# Fitting a minibinder to a bacterial four-helix bundle

This site posed a problem of mixed chemistry. Methionine and tyrosine side chains on one target helix offered a nonpolar surface, but lysines and arginines surrounded them, and an acidic stretch lay nearby. A binder had to cover the greasy part while leaving the charged groups with water or a suitable partner.

The target, a bacterial four-helix bundle protein (possibly one domain of it): MGIGQSETARPEGDFRDLDVWKKCREIRERIWNICRPFPAEEKHRLSDQMIRASRSATANIAEGYGRFHFQETIQFCRQARGSLYELIDHLLVAAECKYIDTSMVEDMTERITIAIKMLNGYIKYVRSRKNKT

The starting design, a 73-residue minibinder: GAAERLRDLARRAREAVLRDPKEARRLAKEFKRLYKETLASIKDPKERKEFKLNLGRARNKALSAGFIAGALE

In silico complex, binder last:
């Protein structure tokens, strides 16, 4: 038996409703498209690293959302944040290799920085819940 | 009723986070005020527990939106 329109087996809701997850998903999609024209030599090098980091960001947010203990949620959010910083460095490498221009680096760094700020806010929220339980 | 108003505030706060963080924070603050007032008006312990359960997801959405919006400002 459910409680109104909320998910009865999952009272915490769905990670797909989290704004920070949505922002990271948009970044993940953009990274996929950015890497597509990279030279074939990068398929298992820079392209692979960027794609894996972008997917790790969303996966860690999702896994942290599913954790019962708030500290575990925070730990996974910190891992997602690390992957986002890793992506910024990979974008700099891509620019140094002339695979992308400075306009693209600036645009993507701005988007990633927003996601990092959102993660920081989400971590602060989770801590506030921990202190009240 | 109050539950419908609270769910509307939570939805609107979440939708505003990226577009208008100041509005998202205002809506989250309004959610907190209305939630506290409504909970205080419920005297039956069983009804209070059910209210908290029914609004748990909305509360998570509204409060997290407020914290995220604050970090974006």

All structures were computed, so each effect on binding should be read as a prediction and not a measurement. A script chose the swaps, and each mutant was built on and compared with the best design so far, called the working design.

## The helical face around target M118 and Y125

The first mutant was F67V+L72F, both on the binder's helix 3. F67 had lain against target K124, Y125 and S128, and L72 against target M118. Predicted affinity fell sharply. No reliable pose emerged. Valine covers less surface than an aromatic ring and suits helices poorly, but either swap could have contributed.

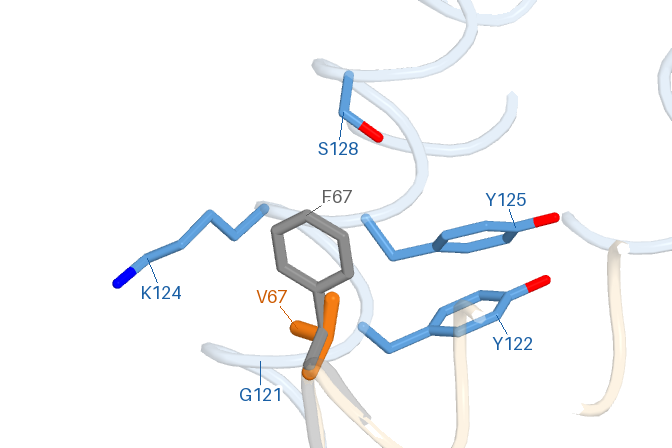
F67V overlaid on the earlier pose near target K124, Y125 and S128, with the old side chain gray, the new one orange and target residues blue. In every panel, a dashed line is a polar contact in that particular model; the text goes by what most predictions agree on, which may be fewer bonds.

N60W replaced a helix 3 asparagine that hydrogen-bonded to target Y125. The mutant scored far below the working design. Its placement was uncertain, perhaps because the bulky indole could not fit where the small amide had sat.

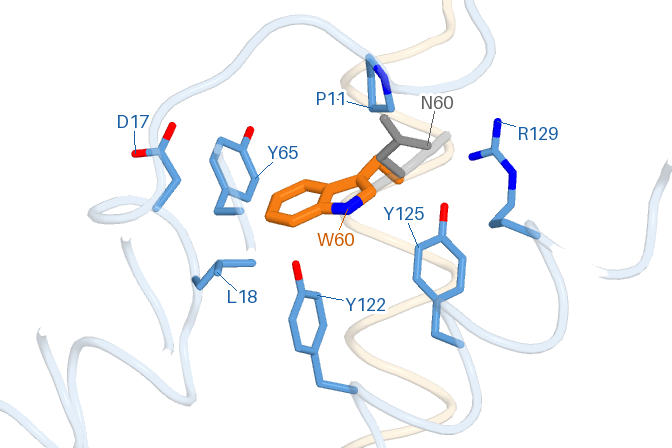
N60W with target L18, Y65, Y122 and Y125.

L18M+L63W altered two binder leucines: L18, on helix 1, touched target M118, and L63, on helix 3, touched target Y125. A large predicted loss followed. Without a dependable complex, crowding by the tryptophan remained only one possible cause.

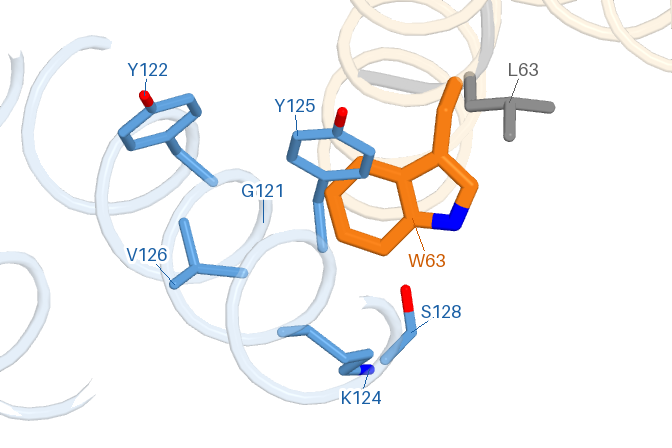
L63W overlaid on the earlier pose near target Y122, Y125 and S128.

In F67L+I68D, the binder gave up the ring beside target Y125 and an isoleucine that rested on target M118 and Y122. Predicted affinity decreased steeply. The model found no convincing arrangement. Burying a carboxylate on nonpolar surface is costly, although removing the ring may also have mattered.

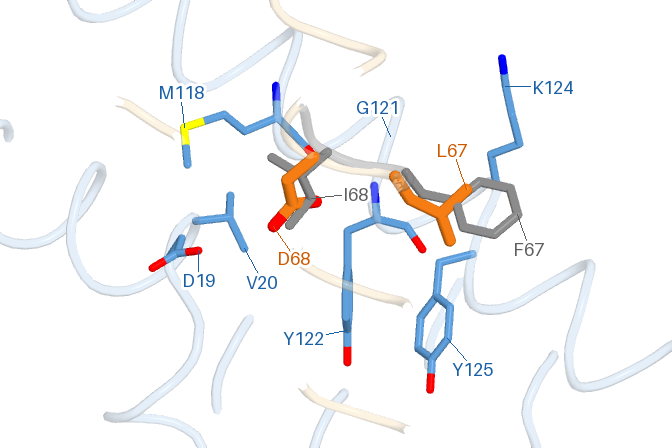
F67L+I68D overlaid on the earlier pose near target M118, Y122 and Y125.

L18M+F67W changed the binder's leucine at target M118 and its phenylalanine along target K124, Y125 and S128. This pair scored far below the working design. No pose could be trusted. Tryptophan may have been too broad, but L18M was never tested alone.

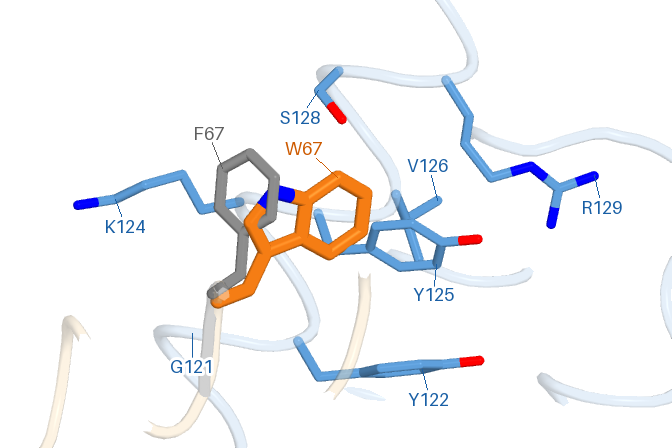
F67W overlaid on the earlier pose near target K124, Y125 and S128.

V17R+L63E put charges in place of a helix 1 valine that grazed target D19 and the leucine on target Y125. The predicted loss was large. The binding mode was unresolved; any attraction between the arginine and D19 may have been outweighed by lost nonpolar packing.

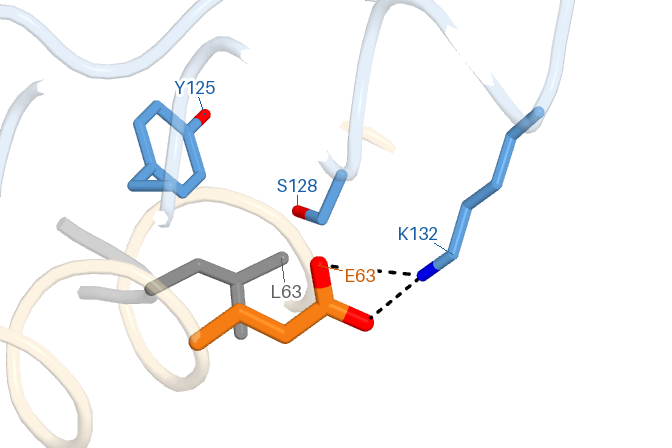
L63E with target Y125, S128 and K132.

## The length of helix 3

N60Y returned to the binder asparagine bonded to target Y125. Predicted affinity was essentially unchanged. The tyrosine nestled against target L18, Y65, Y122 and Y125 and hydrogen-bonded to Y122, while binder R59 approached the like-charged target R129. That repulsion and the loss of the original bond may have offset the packing. A ring could evidently fit here, even though tryptophan had fared poorly. The starting design was retained.

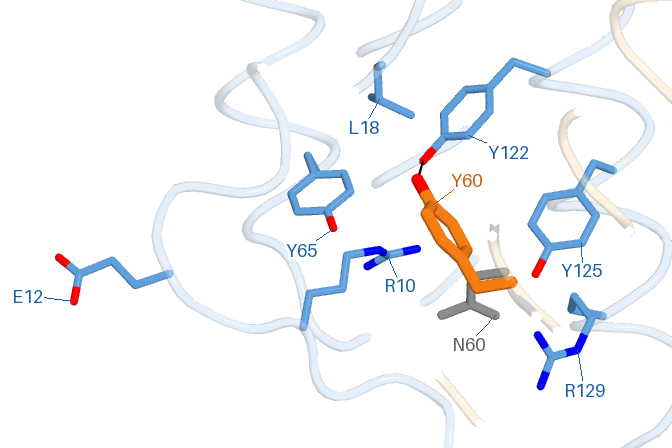
N60Y among target L18, Y65, Y122, Y125 and R129.

L53I+N54M changed two helix 3 residues with no lasting hold on the target. Predicted affinity decreased. The pose became uncertain, and the contacts offered no explanation.

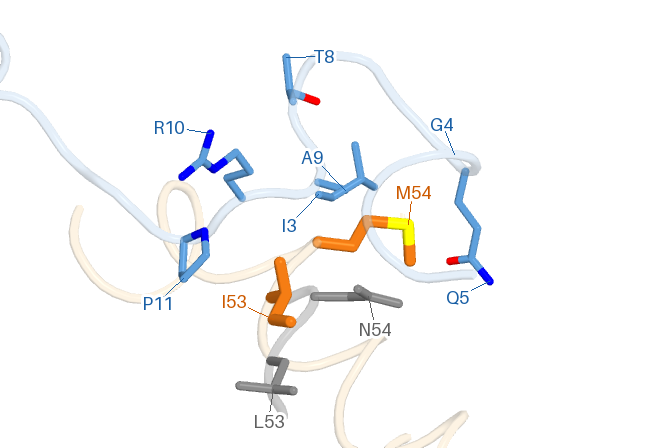
L53I+N54M near target T8, A9, R10 and P11.

R14K+F67D replaced the helix 1 arginine resting on target D19 and the ring on target K124, Y125 and S128. The mutant scored well below the working design, a large loss. It had no credible pose. Lysine preserved the charge, whereas aspartate removed a broad nonpolar surface, making F67D the likelier, though unproven, cause.

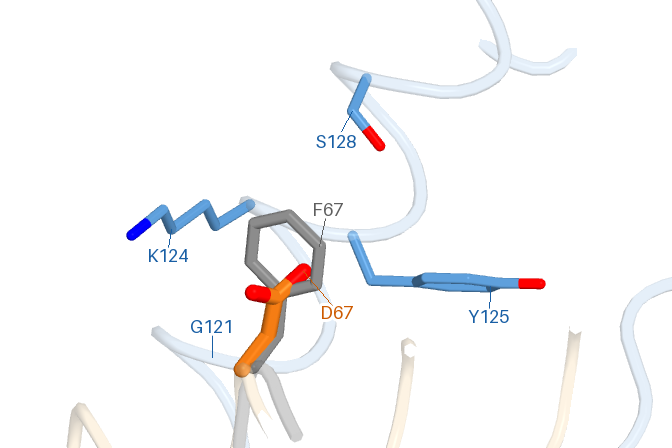
F67D with target G121, K124, Y125 and S128.

L72M exchanged the binder leucine on target M118 for another nonpolar residue. Predicted affinity dropped steeply. No settled complex was obtained. Since this swap stood alone, greasiness was apparently insufficient here, and the flexible methionine may have packed less firmly.

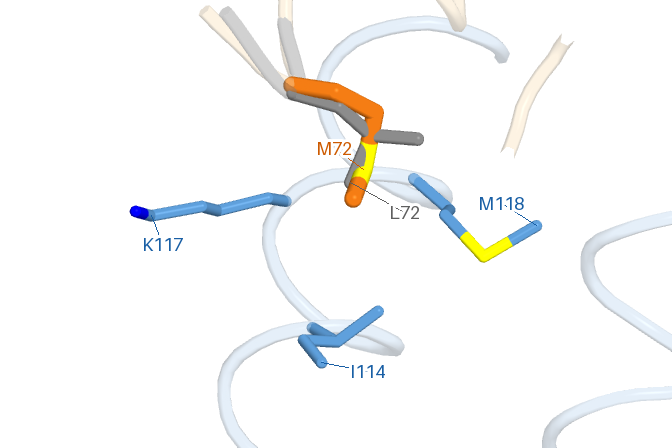
L72M with target I114, K117 and M118.

A71E lengthened a helix 3 alanine that only brushed target K117 and G121. Predicted affinity rose. The glutamate lay along target K117, N120, G121 and K124 and formed a salt bridge with K124. Elsewhere, binder R14 gained packing on target D17, binder N60 on target Y125, and binder F67 on target G121. An acid probably suited this lysine-lined rim, and the mutant became the working design.

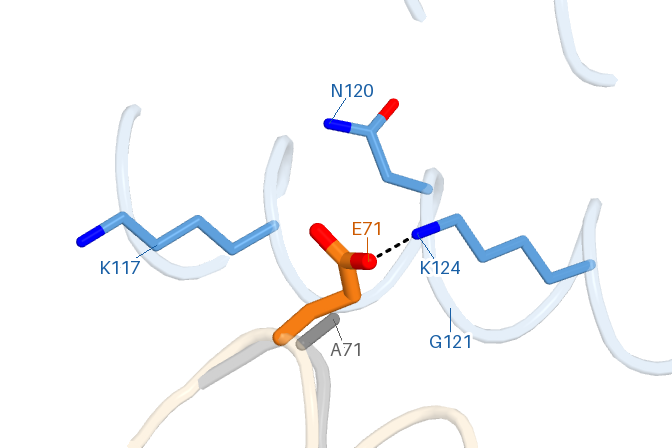
A71E with target K117, N120, G121 and K124.

## The target surface from I114 to S128

N60H+F67R replaced the binder asparagine that bonded to and leaned on target Y125, along with the ring spanning target G121, K124, Y125 and S128. The result was a large predicted loss. The complex could not be placed reliably. Arginine would have brought positive charge close to K124, a plausible penalty that this pair did not isolate.

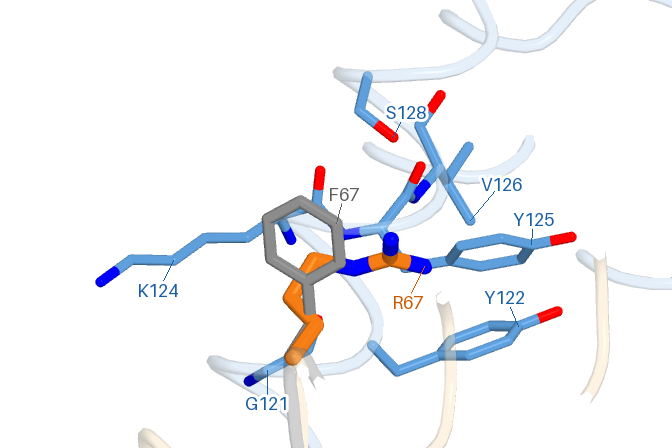
F67R overlaid on the earlier pose near target G121, K124, Y125 and S128.

L63M+L72W changed the binder leucine on target Y125 and the one now touching target K117 and M118. The mutant scored below the working design. M63 still met Y125, and W72 extended its reach to target I114. However, binder R14, N60 and E71 lost their packing on target D17, Y125 and K124, respectively. The indole's bulk or the methionine's flexibility may have cost more than the added surface repaid.

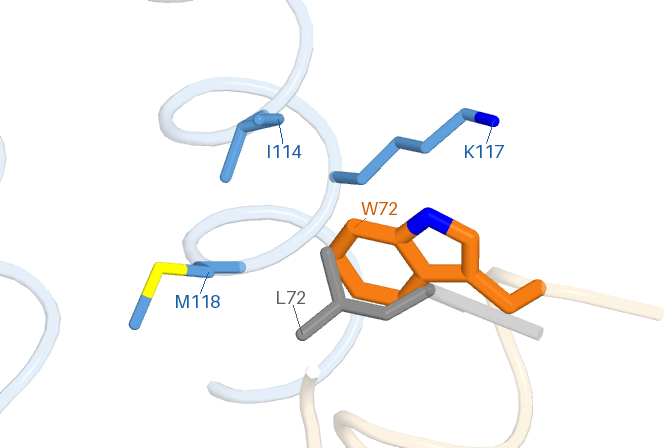
L72W with target I114, K117 and M118.

E71F substituted a ring for the binder glutamate that ran along target K117, N120 and G121 and paired with K124. Predicted affinity fell heavily. No trustworthy pose remained. Because alanine had been tolerated without a salt bridge, the ring's bulk on this polar rim probably added to the cost of losing the charge.

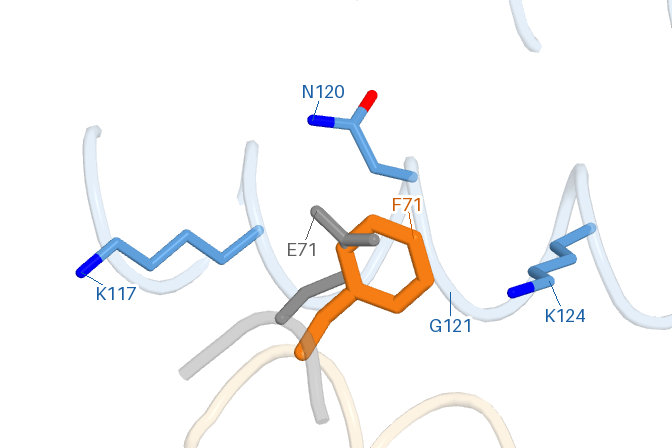
E71F with target K117, N120, G121 and K124.

L53T+I68D altered a binder leucine with no persistent target contact and the isoleucine seated on target M118, G121 and Y122. A large predicted loss resulted. The pose was again indeterminate. Both mutants containing I68D had now scored far lower, consistent with a need for a nonpolar residue there, though each carried a second swap.

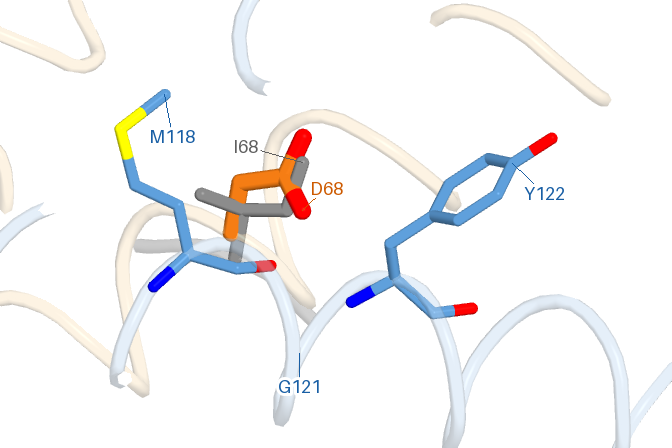
I68D overlaid on the earlier pose near target M118, G121 and Y122.

F67Y+L72F modified the binder ring over target G121, K124, Y125 and S128 and the leucine against target K117 and M118. Predicted affinity increased, and both swaps entered the working design. Y67 kept the ring's contacts and added a hydrogen bond to S128. F72 reached target I114, as did binder L18. The packing lost with L63M+L72W was lost here too, so it could not alone explain that earlier decrease. The new hydrogen bond and a better-fitting ring at 72 were both plausible contributors. L72F had also accompanied F67V, which suggested that valine had been the greater problem in that pair, although the backgrounds differed.

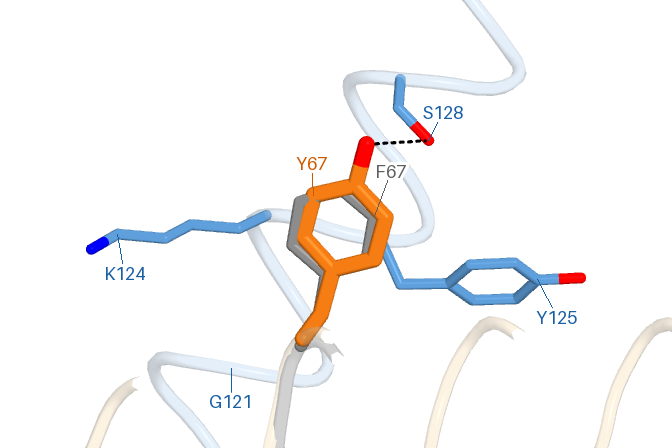
F67Y with target G121, K124, Y125 and S128.

## The target's N-terminal loop and the binder's framework

R57K+N60H changed a helix 3 arginine that by now only skimmed target G13, and the asparagine bonded to target Y125. The mutant scored about level with the working design. The pose shifted: K57 lightly touched target E12 and D17, while H60 packed against target P11 and Y125 and kept the hydrogen bond. Histidine seemed an adequate stand-in for asparagine, which cast more suspicion on F67R in the earlier pair. Neither swap was kept.

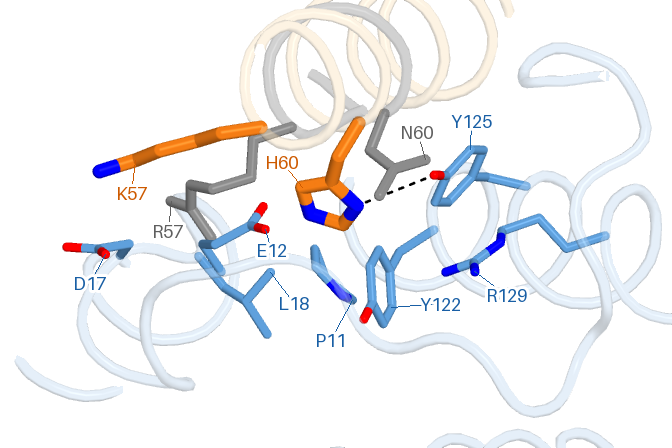
R57K+N60H near target P11, E12, D17 and Y125.

A10L+G70A affected binder helices 1 and 3, at positions that made no steady contact with the target. There was a predicted gain, and both swaps were carried forward. Neither new residue engaged the target, and binder R14 lost its packing on target D19, so the contacts did not explain the result. Alanine favors helices more than glycine does, and leucine may have improved packing within the binder.

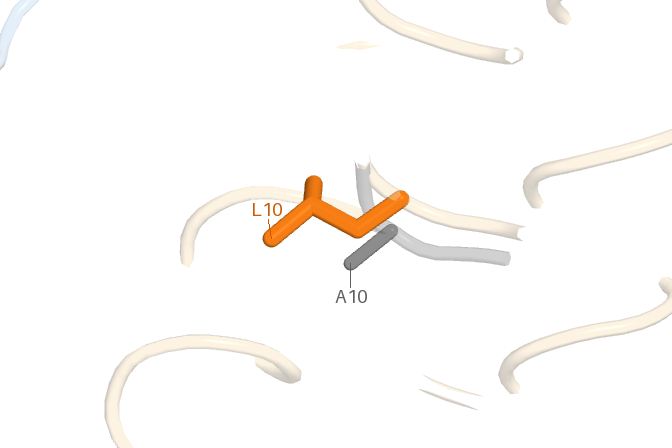
A10L, with no target residue near enough to be drawn.

K61R+L63I exchanged a helix 3 lysine salt-bridged to target D17 and the leucine on target Y125. Predicted affinity rose, making this the working design. R61 kept the salt bridge, hydrogen-bonded to the backbone of target D14 and packed on target L18. I63 stayed on Y125, and binder R57 gained a hydrogen bond to the backbone of target G13. Arginine's broad guanidinium group can engage several partners and may have steadied the loop, but the two swaps shared the credit.

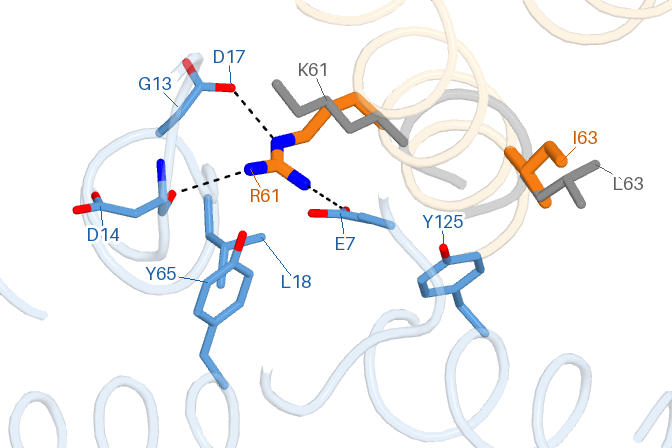
K61R+L63I with target G13, D14, D17, L18 and Y125.

## What the target wanted from a binder

The best design overall carried A10L+K61R+L63I+F67Y+G70A+A71E+L72F. Its predicted affinity was far above that of the start, and its interface was modelled with confidence.

The final sequence: GAAERLRDLLRRAREAVLRDPKEARRLAKEFKRLYKETLASIKDPKERKEFKLNLGRARNRAISAGYIAAEFE

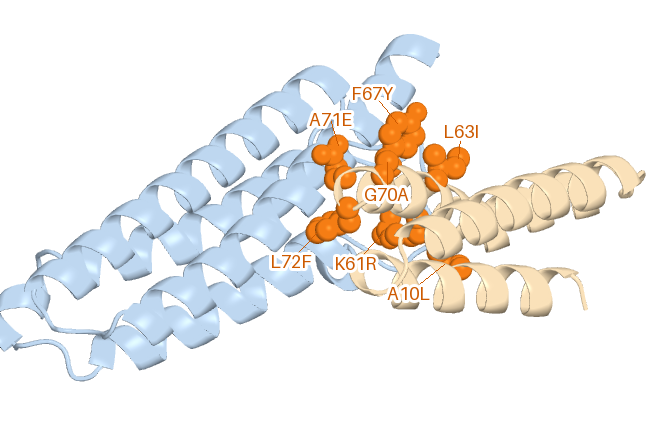
The whole final complex, with the target pale blue, the binder pale orange and the side chains that differ from the start as orange spheres.

The predictions favored a closely fitted, largely nonpolar face on helix 3. Binder I63 and S64 met target Y125, I68 covered target M118, G121 and Y122, and F72 lay on target I114, K117 and M118, with binder L18 also touching I114. Position 67 did best with phenylalanine or tyrosine, the latter able to hydrogen-bond to target S128. Position 60 accepted asparagine, histidine or tyrosine.

Around that face, the predictions favored complementary charges. Glutamate at binder position 71 paired with target K124. On the acidic side, binder R7 paired with target E12, R14 with target D17 and D19, R57 with target E7, and R61 with target D17, and the last three arginines also bonded to the target backbone.

Single swaps argued against tryptophan at binder position 60, phenylalanine at 71 and methionine at 72. Paired swaps argued, less conclusively, against charges at 63, 67 and 68, tryptophan at 63, 67 and 72, and aliphatic replacements for the ring at 67. The predictions thus favored medium-sized nonpolar side chains in the center and opposite charges at the rim.